Target, a FAS1 domain-containing protein: MADIVDTAVNAGSFSTLVAAVKAAGLVDTLKGTGPFTVFAPTDEAFAKLPKGTVDALLQDIPKLKKILTYHVVSGKVMAADVVKLKSAKTVEGEDVKIDASNGVKINNATVTTPDVAADNGVIHIIDTVLIPA

Starting antibody Fv: VH: QVQLVQSGAEVKKPGASVKVSCKASGYTFTGYKINWVRQATGQGLEWMGWIAPLTGVTGYAQKFQGRVTMTRNTSISTAYMELSSLRSEDTAVYYCARPHLPGRDIGFAYWGQGTTVTVSS VL: QSVLTQPPSVSAAPGQKVTISCSGSSSNIARYLVSWYQQLPGTAPKLLIYDNNKRPSGIPDRFSGSKSGTSATLGITGLQTGDEADYYCGTFDSDDILAVVFGGGTKLTVL

A model of the two together, with the target as the first chain:
């Protein structure tokens, strides 16, 4: 069975995320024991960022790490449990807000595909990149 | 009908650069990655890298890091591969290829016709 | 660079069956989806199998793929003279995330 990184590679549509994780030196971390919950933005989600943002982040590794770890929650939090929460603390340290009143939103991002299984956690696919305050 | 049409054959001297184009038609260009694969005469397939046309993000094989640049122009649905500091060992047929399924990173269903690059003095 | 091992050649008579192996490791075949390509002389490769065992439209069911552990296998039944070609497996390798590796290729001769 594949870990979170392997699962993203096989699923496709996460090329930008995986390239960013590689550039930030976080591949080995996300292949670790976990468990992790990852809110994974698609390539389309990254395309919603202002032009040049992805390029700028790849040049600013500390900021890239903050953004990427803001997408990660320690533990395996399945969608059934996510909907019970008002917020979750990320590995970056700041909380994301959870609104389950009409679908599931993480901050302003919509979860489009929940509960994608991986050996060391779970992936929830989102349509918008999460940006910490 | 999906098509990938590449630029014509090139003859280069050692130390020069070559830029091969790959014009896509018959599909939404930004929905699929473009990969570059080369093949020397009588040899196997060698992957060089990919570009995601939607974001412009690239990934290069470690062997080519520092010598290859992949770009695209989405307004004309064209991907480019530029290889610099050419050596005789770079003599090969260069292919662009697109995955079968949207978003996929492998499973290349569509290939350009190939561009022969010859590096000789 | 490829770390996937294929036999250099295989042969069989028309109408027969062959299998072509692709041996890898825990860093590639065991983790990632495998694809298979046919390359007829003087042509670009053609996708035969994707996602380990699926056929794109237009590929007859006499071509099959399977994967077990660190090995993948292409099966071809009802061999035809037009099947004479080079065959390559391909997948990702975790040593270089998102990098594609190909097998060295197998030349199929139909006698």
């Amino acid at each position: 069975m594949a870990d979170i990184v392997d699962t993203a590679v096989n699923a496709g549509s996460f090329s930008t995320l995986v390239a960013a994780v590689k550039a930030a030196g976080l591949v080995d971390t996300l292949k670790g024991t976990g468990p992790f919950t990852v809110f994974a933005p698609t390539d389309e989600a990254f395309a919603k960022l202002p032009k040049g943002t992805v390029d700028a982040l790849l040049q600013d590794i500390p900021k890239l790490k903050k953004i990427l770890t803001y997408h990660v929650v320690s533990g395996k939090v399945m969608a059934a449990d996510v909907v019970k929460l008002k917020s979750a603390k990320t590995v970056e340290g700041e909380d994301v807000k959870i609104d389950a009143s009409n679908g599931v939103k993480i901050n302003n991002a919509t979860v489009t595909t929940p509960d994608v299984a991986a050996d060391n956690g779970v992936i929830h696919i989102i349509d918008t990149v999460l940006i910490p305050a | 009908q999906v098509q990938l049409v590449q630029s014509g054959a090139e003859v280069k001297k050692p130390g020069a650069s070559v830029k091969v184009s790959c014009k896509a038609s018959g599909y939404t260009f930004t929905g699929y990655k473009i990969n570059w694969v080369r093949q020397a005469t009588g040899q196997g397939l060698e992957w060089m890298g990919w570009i995601a046309p939607l974001t412009g993000v690239t990934g290069y094989a470690q062997k080519f890091q520092g010598r290859v640049t992949m770009t695209r122009n989405t307004s004309i649905s064209t991907a480019y591969m530029e290889l610099s500091s050419l050596r005789s060992e770079d003599t090969a047929v260069y292919y662009c290829a697109r995955p079968h399924l949207p978003g996929r990173d492998i499973g290349f269903a569509y290939w350009g016709q190939g561009t022969t690059v010859t590096v000789s003095s | 660079q490829s770390v996937l091992t294929q036999p250099p050649s295989v042969s069989a008579a028309p109408g027969q069956k062959v299998t072509i192996s692709c041996s890898g490791s825990s860093s590639n075949i065991a983790r990632y989806l495998v694809s298979w390509y046919q390359q007829l002389p003087g042509t670009a490769p053609k996708l035969l199998i994707y996602d380990n065992n699926k056929r794109p439209s237009g590929i007859p069911d006499r071509f099959s793929g399977s994967k077990s552990g660190t090995s993948a296998t292409l099966g071809i039944t009802g061999l035809q003279t037009g099947d004479e070609a080079d065959y390559y497996c391909g997948t990702f390798d975790s040593d270089d995330i998102l990098a594609v590796v190909f097998g060295g290729g197998t030349k199929l001769t139909v006698l």

The site is largely helical. The light chain covers a hydrophobic patch of the target (Val5, Val9, Val18 and Val27) bordered by Asp3, Asp6, Asn10 and Lys22, while the heavy chain gathers around target Ser13, Ser15 and Thr16. Binder residues are labelled heavy or light, and numbering is sequential along each chain. All structures and changes in binding here come from computation, not measurement.

## Design 1: heavy Trp50

Heavy Trp50 to Glu replaces a CDR-H2 ring that rests against target Ser15. The predicted effect on binding is strongly unfavorable compared with the start. No reliable pose emerges, perhaps because a small, charged side chain cannot replace the ring's broad surface.

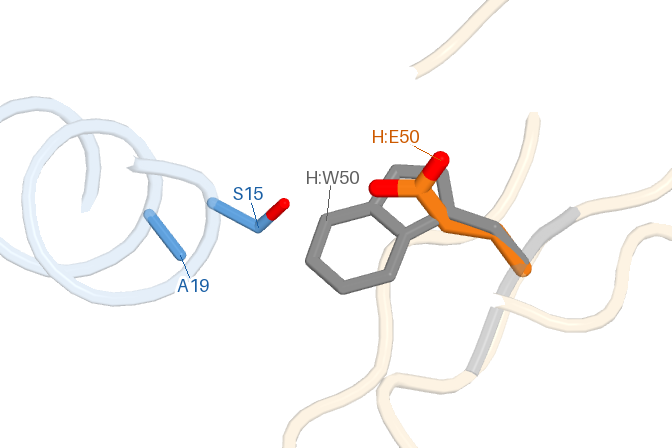
Heavy Trp50 to Glu on the earlier pose, with the old side chain gray, the new one orange, and target Ser15 and Ala19 blue. Only one of the repeated predictions is pictured each time, with dashes for its possible hydrogen bonds; a bond that most other predictions lack is treated as absent in the text.

## Design 2: light Phe92

Light Phe92 to Tyr adds a hydroxyl to a CDR-L3 ring touching target Val9. The variant's modelled affinity is lower than that of the start. Tyr still meets Val9, but light Tyr32 loses contact with target Asn10, suggesting that the hydroxyl disturbs nearby packing.

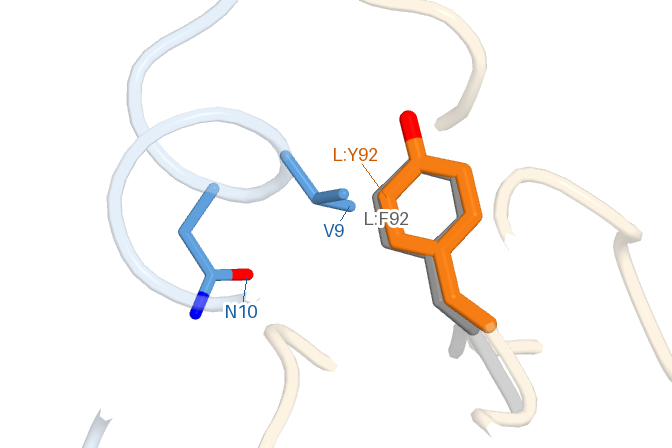
Light Phe92 to Tyr, beside target Val9 and Asn10.

## Design 3: heavy Pro102

Heavy Pro102 to Gly changes a CDR-H3 residue that only grazes target Ser13. It is predicted to make the binder far less potent, and the complex cannot be placed with confidence. Proline may matter mainly by stiffening the loop.

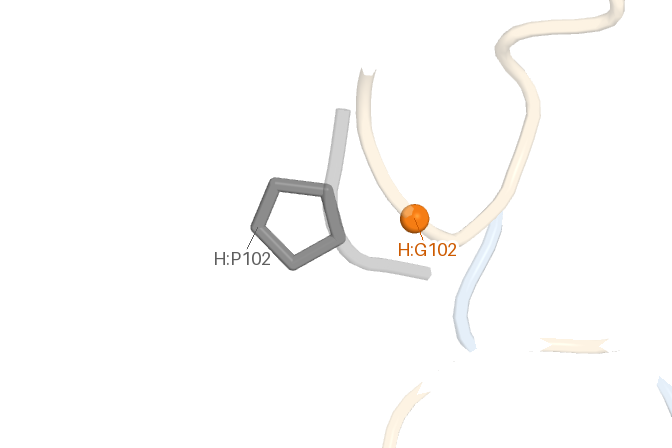
Heavy Pro102 to Gly, overlaid on the earlier pose.

## Design 4: heavy Ala52

Heavy Ala52 to Asn puts an amide at a CDR-H2 position with no consistent target contact. With this mutation, the target is expected to be held more tightly. Asn hydrogen-bonds to target Ser15 and Asp43, which probably outweighs the loss of heavy Asp105's bond to Ser15. The mutation is carried forward.

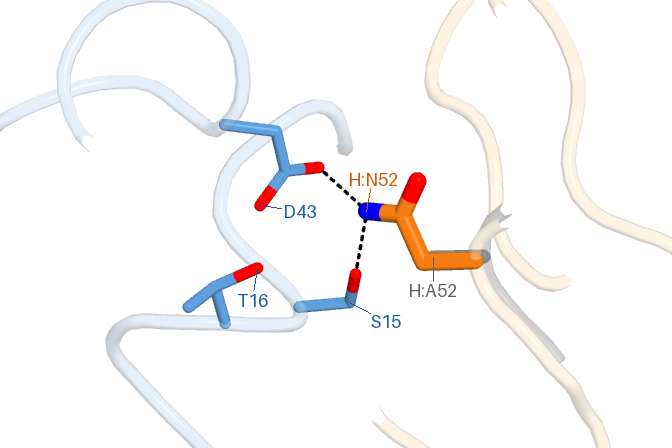
Heavy Ala52 to Asn, with target Ser15, Thr16 and Asp43.

## Design 5: light Arg31 and Leu98

Light Arg31 to Gly comes with light Leu98 to Phe. The CDR-L1 arginine forms salt bridges with target Asp3 and Asp6, and the CDR-L3 leucine lies against Val9, Ser15 and Vol18's stretch of helix. The pair is a predicted loser by a wide margin against the best design so far. No dependable pose results; lost charge pairing or crowding by Phe could be responsible.

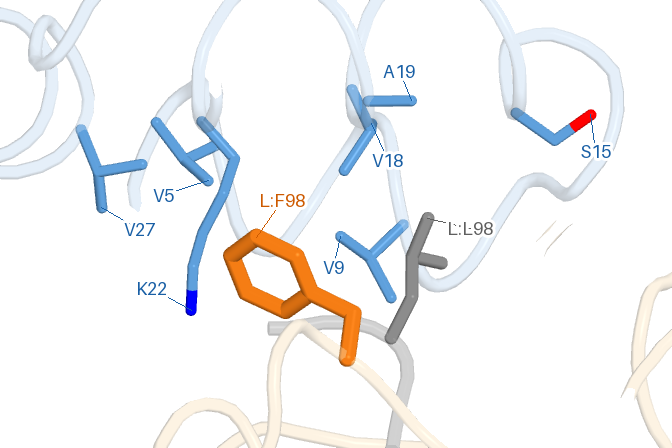
Light Leu98 to Phe, among target residues including Val9, Ser15 and Val18.

## Design 6: heavy Arg104 and light Phe92

Heavy Arg104 to Trp is paired with light Phe92 to Trp. The CDR-H3 arginine skims target Asn10 through Ser13, and the phenylalanine contacts Val9. When both are introduced, computed binding is greatly weakened. The pose is uncertain, and either bulky indole might be hard to accommodate.

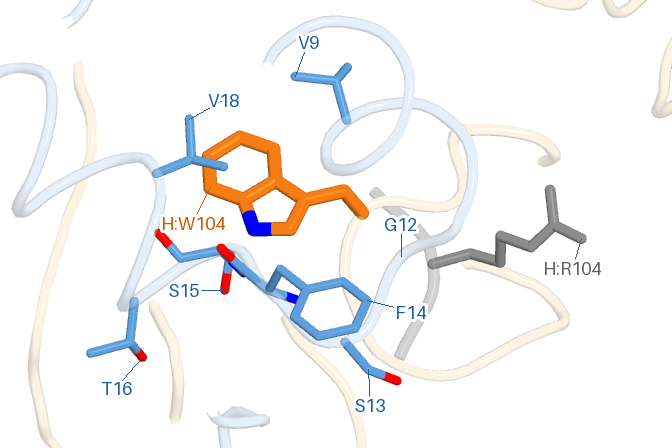
Heavy Arg104 to Trp on the earlier pose, near target Gly12, Ser13 and Ser15.

## Design 7: heavy Lys33

Heavy Lys33 to His alters a CDR-H1 residue that touches and hydrogen-bonds to target Ser15 and forms a salt bridge with Asp43. The computed verdict on binding is unfavorable. His keeps the hydrogen bond but loses the salt bridge, a likely cost despite new contacts from heavy Thr55 and Val57 to target Thr16.

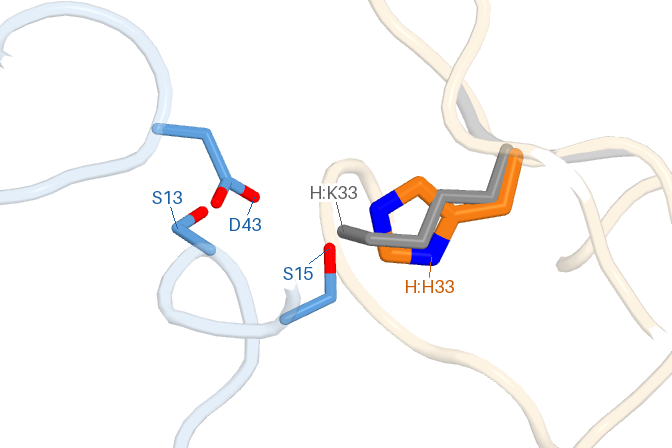
Heavy Lys33 to His, with target Ser13, Ser15 and Asp43.

## Design 8: heavy Pro102 and light Asp96

Heavy Pro102 to Asp accompanies light Asp96 to Tyr. The proline brushes target Ser13, and the CDR-L3 aspartate pairs with Lys22. Predicted affinity is far below that of the best design so far, with no trustworthy pose. A looser loop, a missing salt bridge or both may explain this.

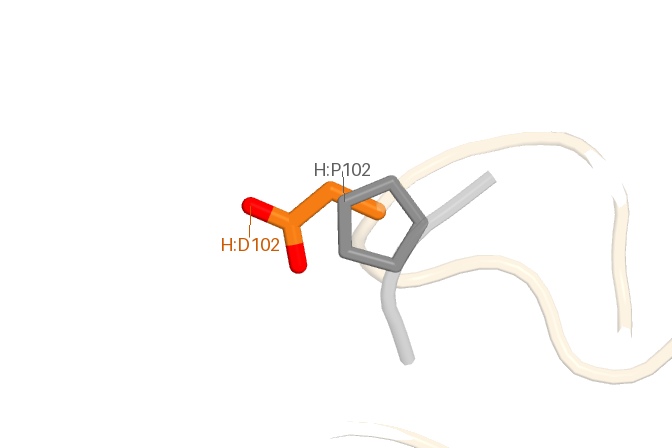
Heavy Pro102 to Asp, overlaid on the earlier pose.

## Design 9: heavy Ile106

Heavy Ile106 to Pro affects a CDR-H3 residue without a lasting target contact. In the model, it renders the binder much less potent. Pro makes no steady contact either, but heavy Gly103 loses its backbone bond to target Ser13, and heavy Lys33 its bonds to Ser15 and Asp43. Proline probably reshapes the loop and displaces its neighbors.

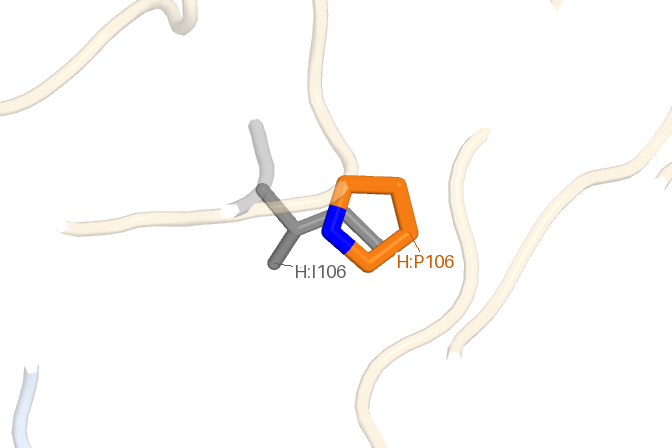
A close-up of heavy Ile106 to Pro.

## Design 10: heavy Lys33

Heavy Lys33 to Arg keeps the positive charge facing target Ser15 and Asp43. Should it be adopted, the target is expected to be held more weakly. Arg retains lysine's interactions, and heavy Thr55 gains packing against target Thr16, so the contacts do not explain the result.

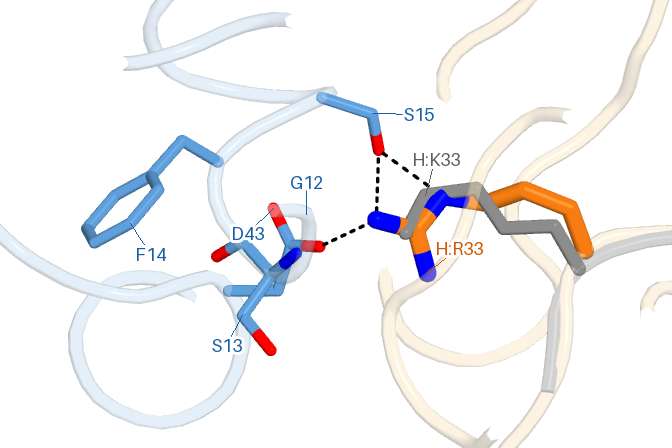
Heavy Lys33 to Arg, near target Ser13, Ser15 and Asp43.

## Design 11: light Asp96 and Ile97

Light Asp96 to Gln and light Ile97 to Phe change CDR-L3 neighbors, the first paired with target Lys22 and the second nestled against Val5 and Val27. For predicted binding, this design loses badly. Gln has no steady contact, Phe makes only a backbone bond to Lys22, and light Leu98 leaves target Ser15 and Val18. The loop seems to lift partly off the hydrophobic patch.

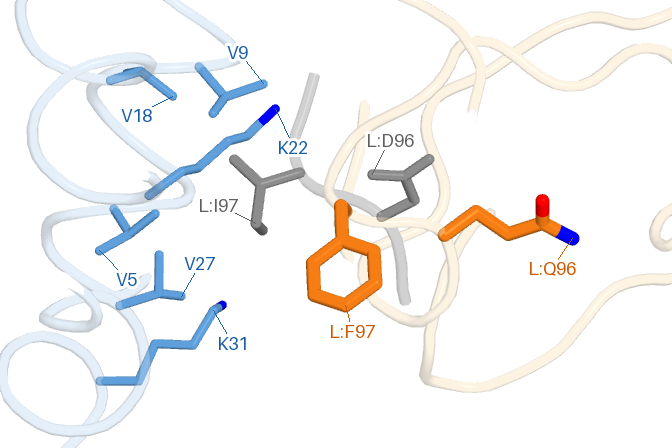
Light Asp96 to Gln and Ile97 to Phe, with target Val5, Lys22 and Val27.

## Design 12: light Asp96 and Leu98

Light Asp96 to Ile and light Leu98 to Asn replace the partner of target Lys22 and the side chain covering Val9, Ser15 and Val18. When they enter the best design so far, modelled binding drops sharply. No convincing pose is found, plausibly because a hydrophobic group now faces a charge and a polar one faces valines.

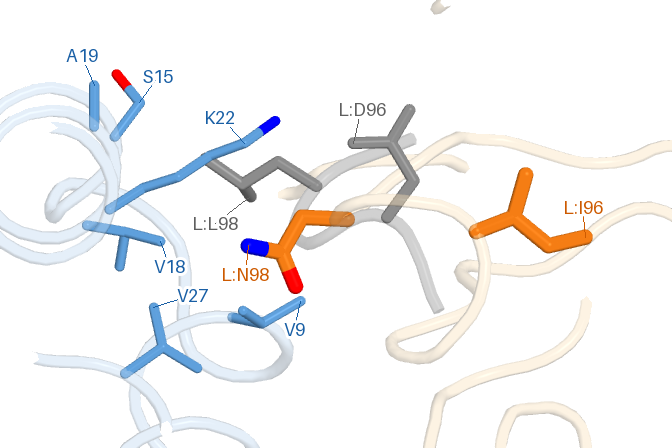
Light Asp96 to Ile and Leu98 to Asn on the earlier pose, near target Val9, Val18 and Lys22.

## Design 13: light Tyr32

Light Tyr32 to Asn shrinks a CDR-L1 residue that hydrogen-bonds to target Asp6 and lies across Asp6, Val9 and Asn10. The predicted effect on binding is favorable. Asn bonds to and touches Asn10, light Ser94 now bonds to Asp6, and light Phe92 reaches Asn10. The smaller residue may let both loops settle against the helix. It is kept alongside heavy Asn52.

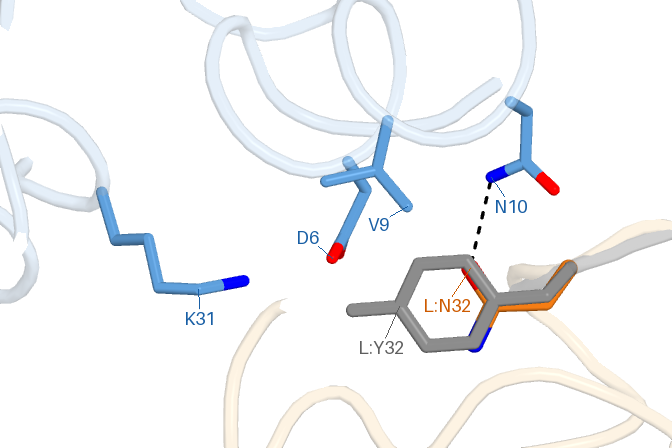
Light Tyr32 to Asn, with target Asp6, Val9 and Asn10.

## Design 14: heavy Lys33

Heavy Lys33 to His, now with light Asn32 present, again replaces the partner of target Ser15 and Asp43. Computed affinity is much lower than that of the best design so far. His keeps only the Ser15 hydrogen bond, and CDR-H2 loses packing against target Thr16, Ala19 and Asp43, which may compound the missing salt bridge.

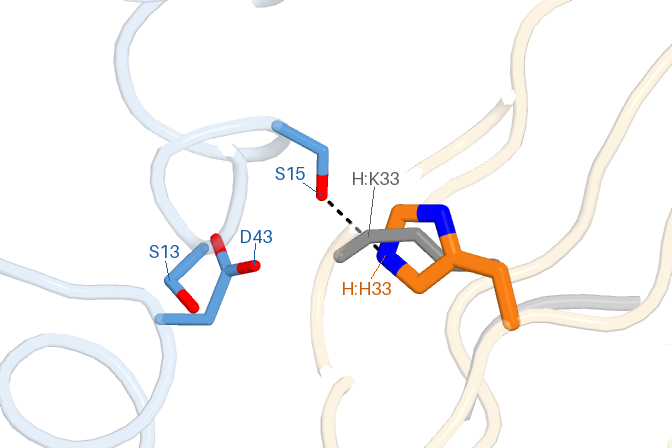
Heavy Lys33 to His, beside target Ser13, Ser15 and Asp43.

## Design 15: heavy Gly103 and Asp105

Heavy Gly103 to Tyr joins heavy Asp105 to His in CDR-H3. The glycine bonds backbone to backbone with target Ser13, while the aspartate lightly touches Val9, Gly12 and Ser15. Together the mutations are predicted to leave the binder far less potent. The pose is unresolved; the loop may need glycine's compactness, though neither mutation is tested alone.

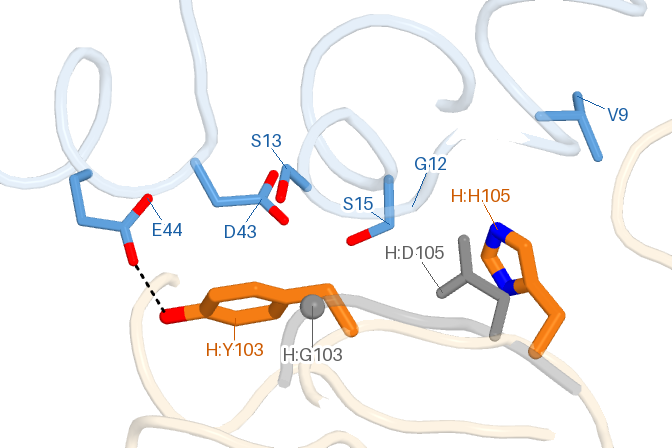
Heavy Gly103 to Tyr and Asp105 to His, near target Gly12, Ser13 and Ser15.

## Design 16: heavy Lys33 and Asp105

Heavy Lys33 to His is combined with heavy Asp105 to Ile. The lysine engages target Ser15 and Asp43, and the aspartate grazes Val9, Gly12 and Ser15. With both adopted, the target is expected to be held far more tightly, and both are carried forward.

His touches and hydrogen-bonds to Ser15, which Ile only brushes. Heavy Val57 gains contact with target Thr16, light Ile97 makes a backbone bond to Lys22, and light Leu98 trades Ser15 for Ala19. Only Ile105 separates this from design 14, so it accounts for the difference when His33 is present. Perhaps Asp105 is costly to bury without lysine's balancing charge, and Ile removes that cost. Its effect alongside Lys33 is untested.

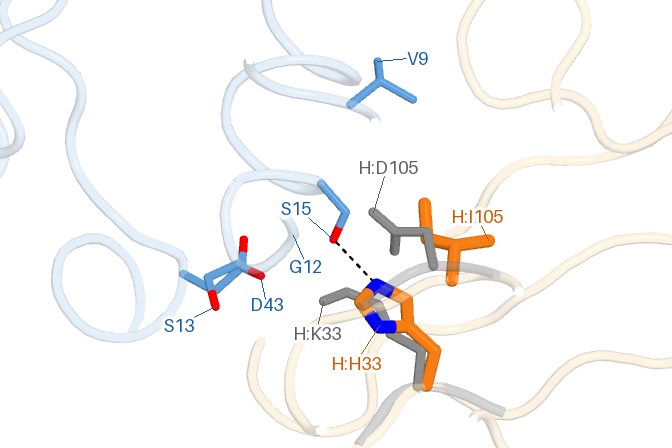
Heavy Lys33 to His and Asp105 to Ile, with target Val9, Ser15 and Asp43.

## Design 17: light Ser94 and Asp96

Light Ser94 to Arg and light Asp96 to Leu change the CDR-L3 partners of target Asp6 and Lys22. Against the best design so far, the pair is a heavy loser in predicted binding. Arg takes over light Arg31's salt bridge to target Asp3 but sits near the positive target Lys31, and Leu offers Lys22 only a backbone bond. Repulsion and lost charge pairing may both contribute.

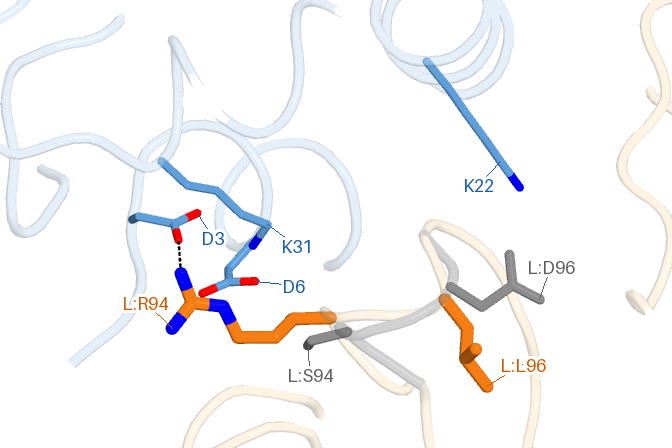
Light Ser94 to Arg and Asp96 to Leu, with target Asp3, Asp6, Lys22 and Lys31.

## The best design and what the target wants

Design 16 ranks best, with predicted binding far better than the start. It carries heavy Lys33 to His, Ala52 to Asn and Asp105 to Ile, plus light Tyr32 to Asn.

Final sequence: VH: QVQLVQSGAEVKKPGASVKVSCKASGYTFTGYHINWVRQATGQGLEWMGWINPLTGVTGYAQKFQGRVTMTRNTSISTAYMELSSLRSEDTAVYYCARPHLPGRIIGFAYWGQGTTVTVSS VL: QSVLTQPPSVSAAPGQKVTISCSGSSSNIARNLVSWYQQLPGTAPKLLIYDNNKRPSGIPDRFSGSKSGTSATLGITGLQTGDEADYYCGTFDSDDILAVVFGGGTKLTVL

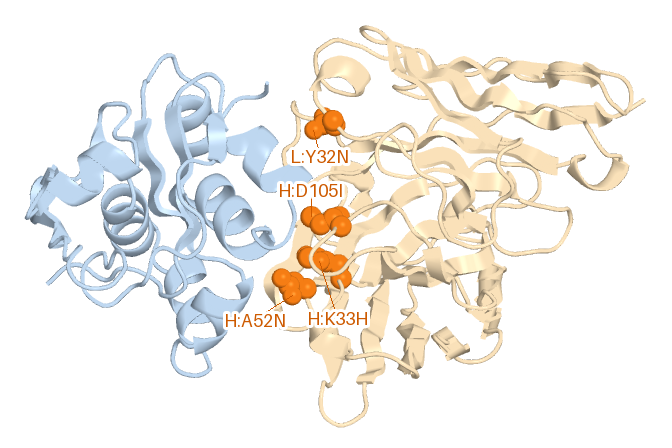
The final complex, with the target pale blue, the binder pale orange and side chains that differ from the start as orange spheres.

On the heavy chain, the predictions favor hydrogen-bonding side chains around target Ser15 and Asp43, supported by the ring of heavy Trp50. Heavy Asn52 helps by itself, whereas heavy His33 is favored only alongside hydrophobic Ile105; with Asp105, Lys ranks above both His and Arg. CDR-H3 appears to need Pro102, Gly103 and Ile106 to present its backbone to target Ser13.

On the light chain, they favor hydrophobic Phe92, Ile97 and Leu98 over the target's valines, a small amide at position 32 for target Asn10, and Ser94 for target Asp6. Complementary charges line the rim: light Arg31 faces target Asp3 and Asp6, and light Asp96 faces target Lys22.

The predictions discourage enlarging the hydrophobic residues, removing those rim charges, or adding or removing proline in CDR-H3. Much of that evidence comes from paired mutations, so individual contributions remain uncertain.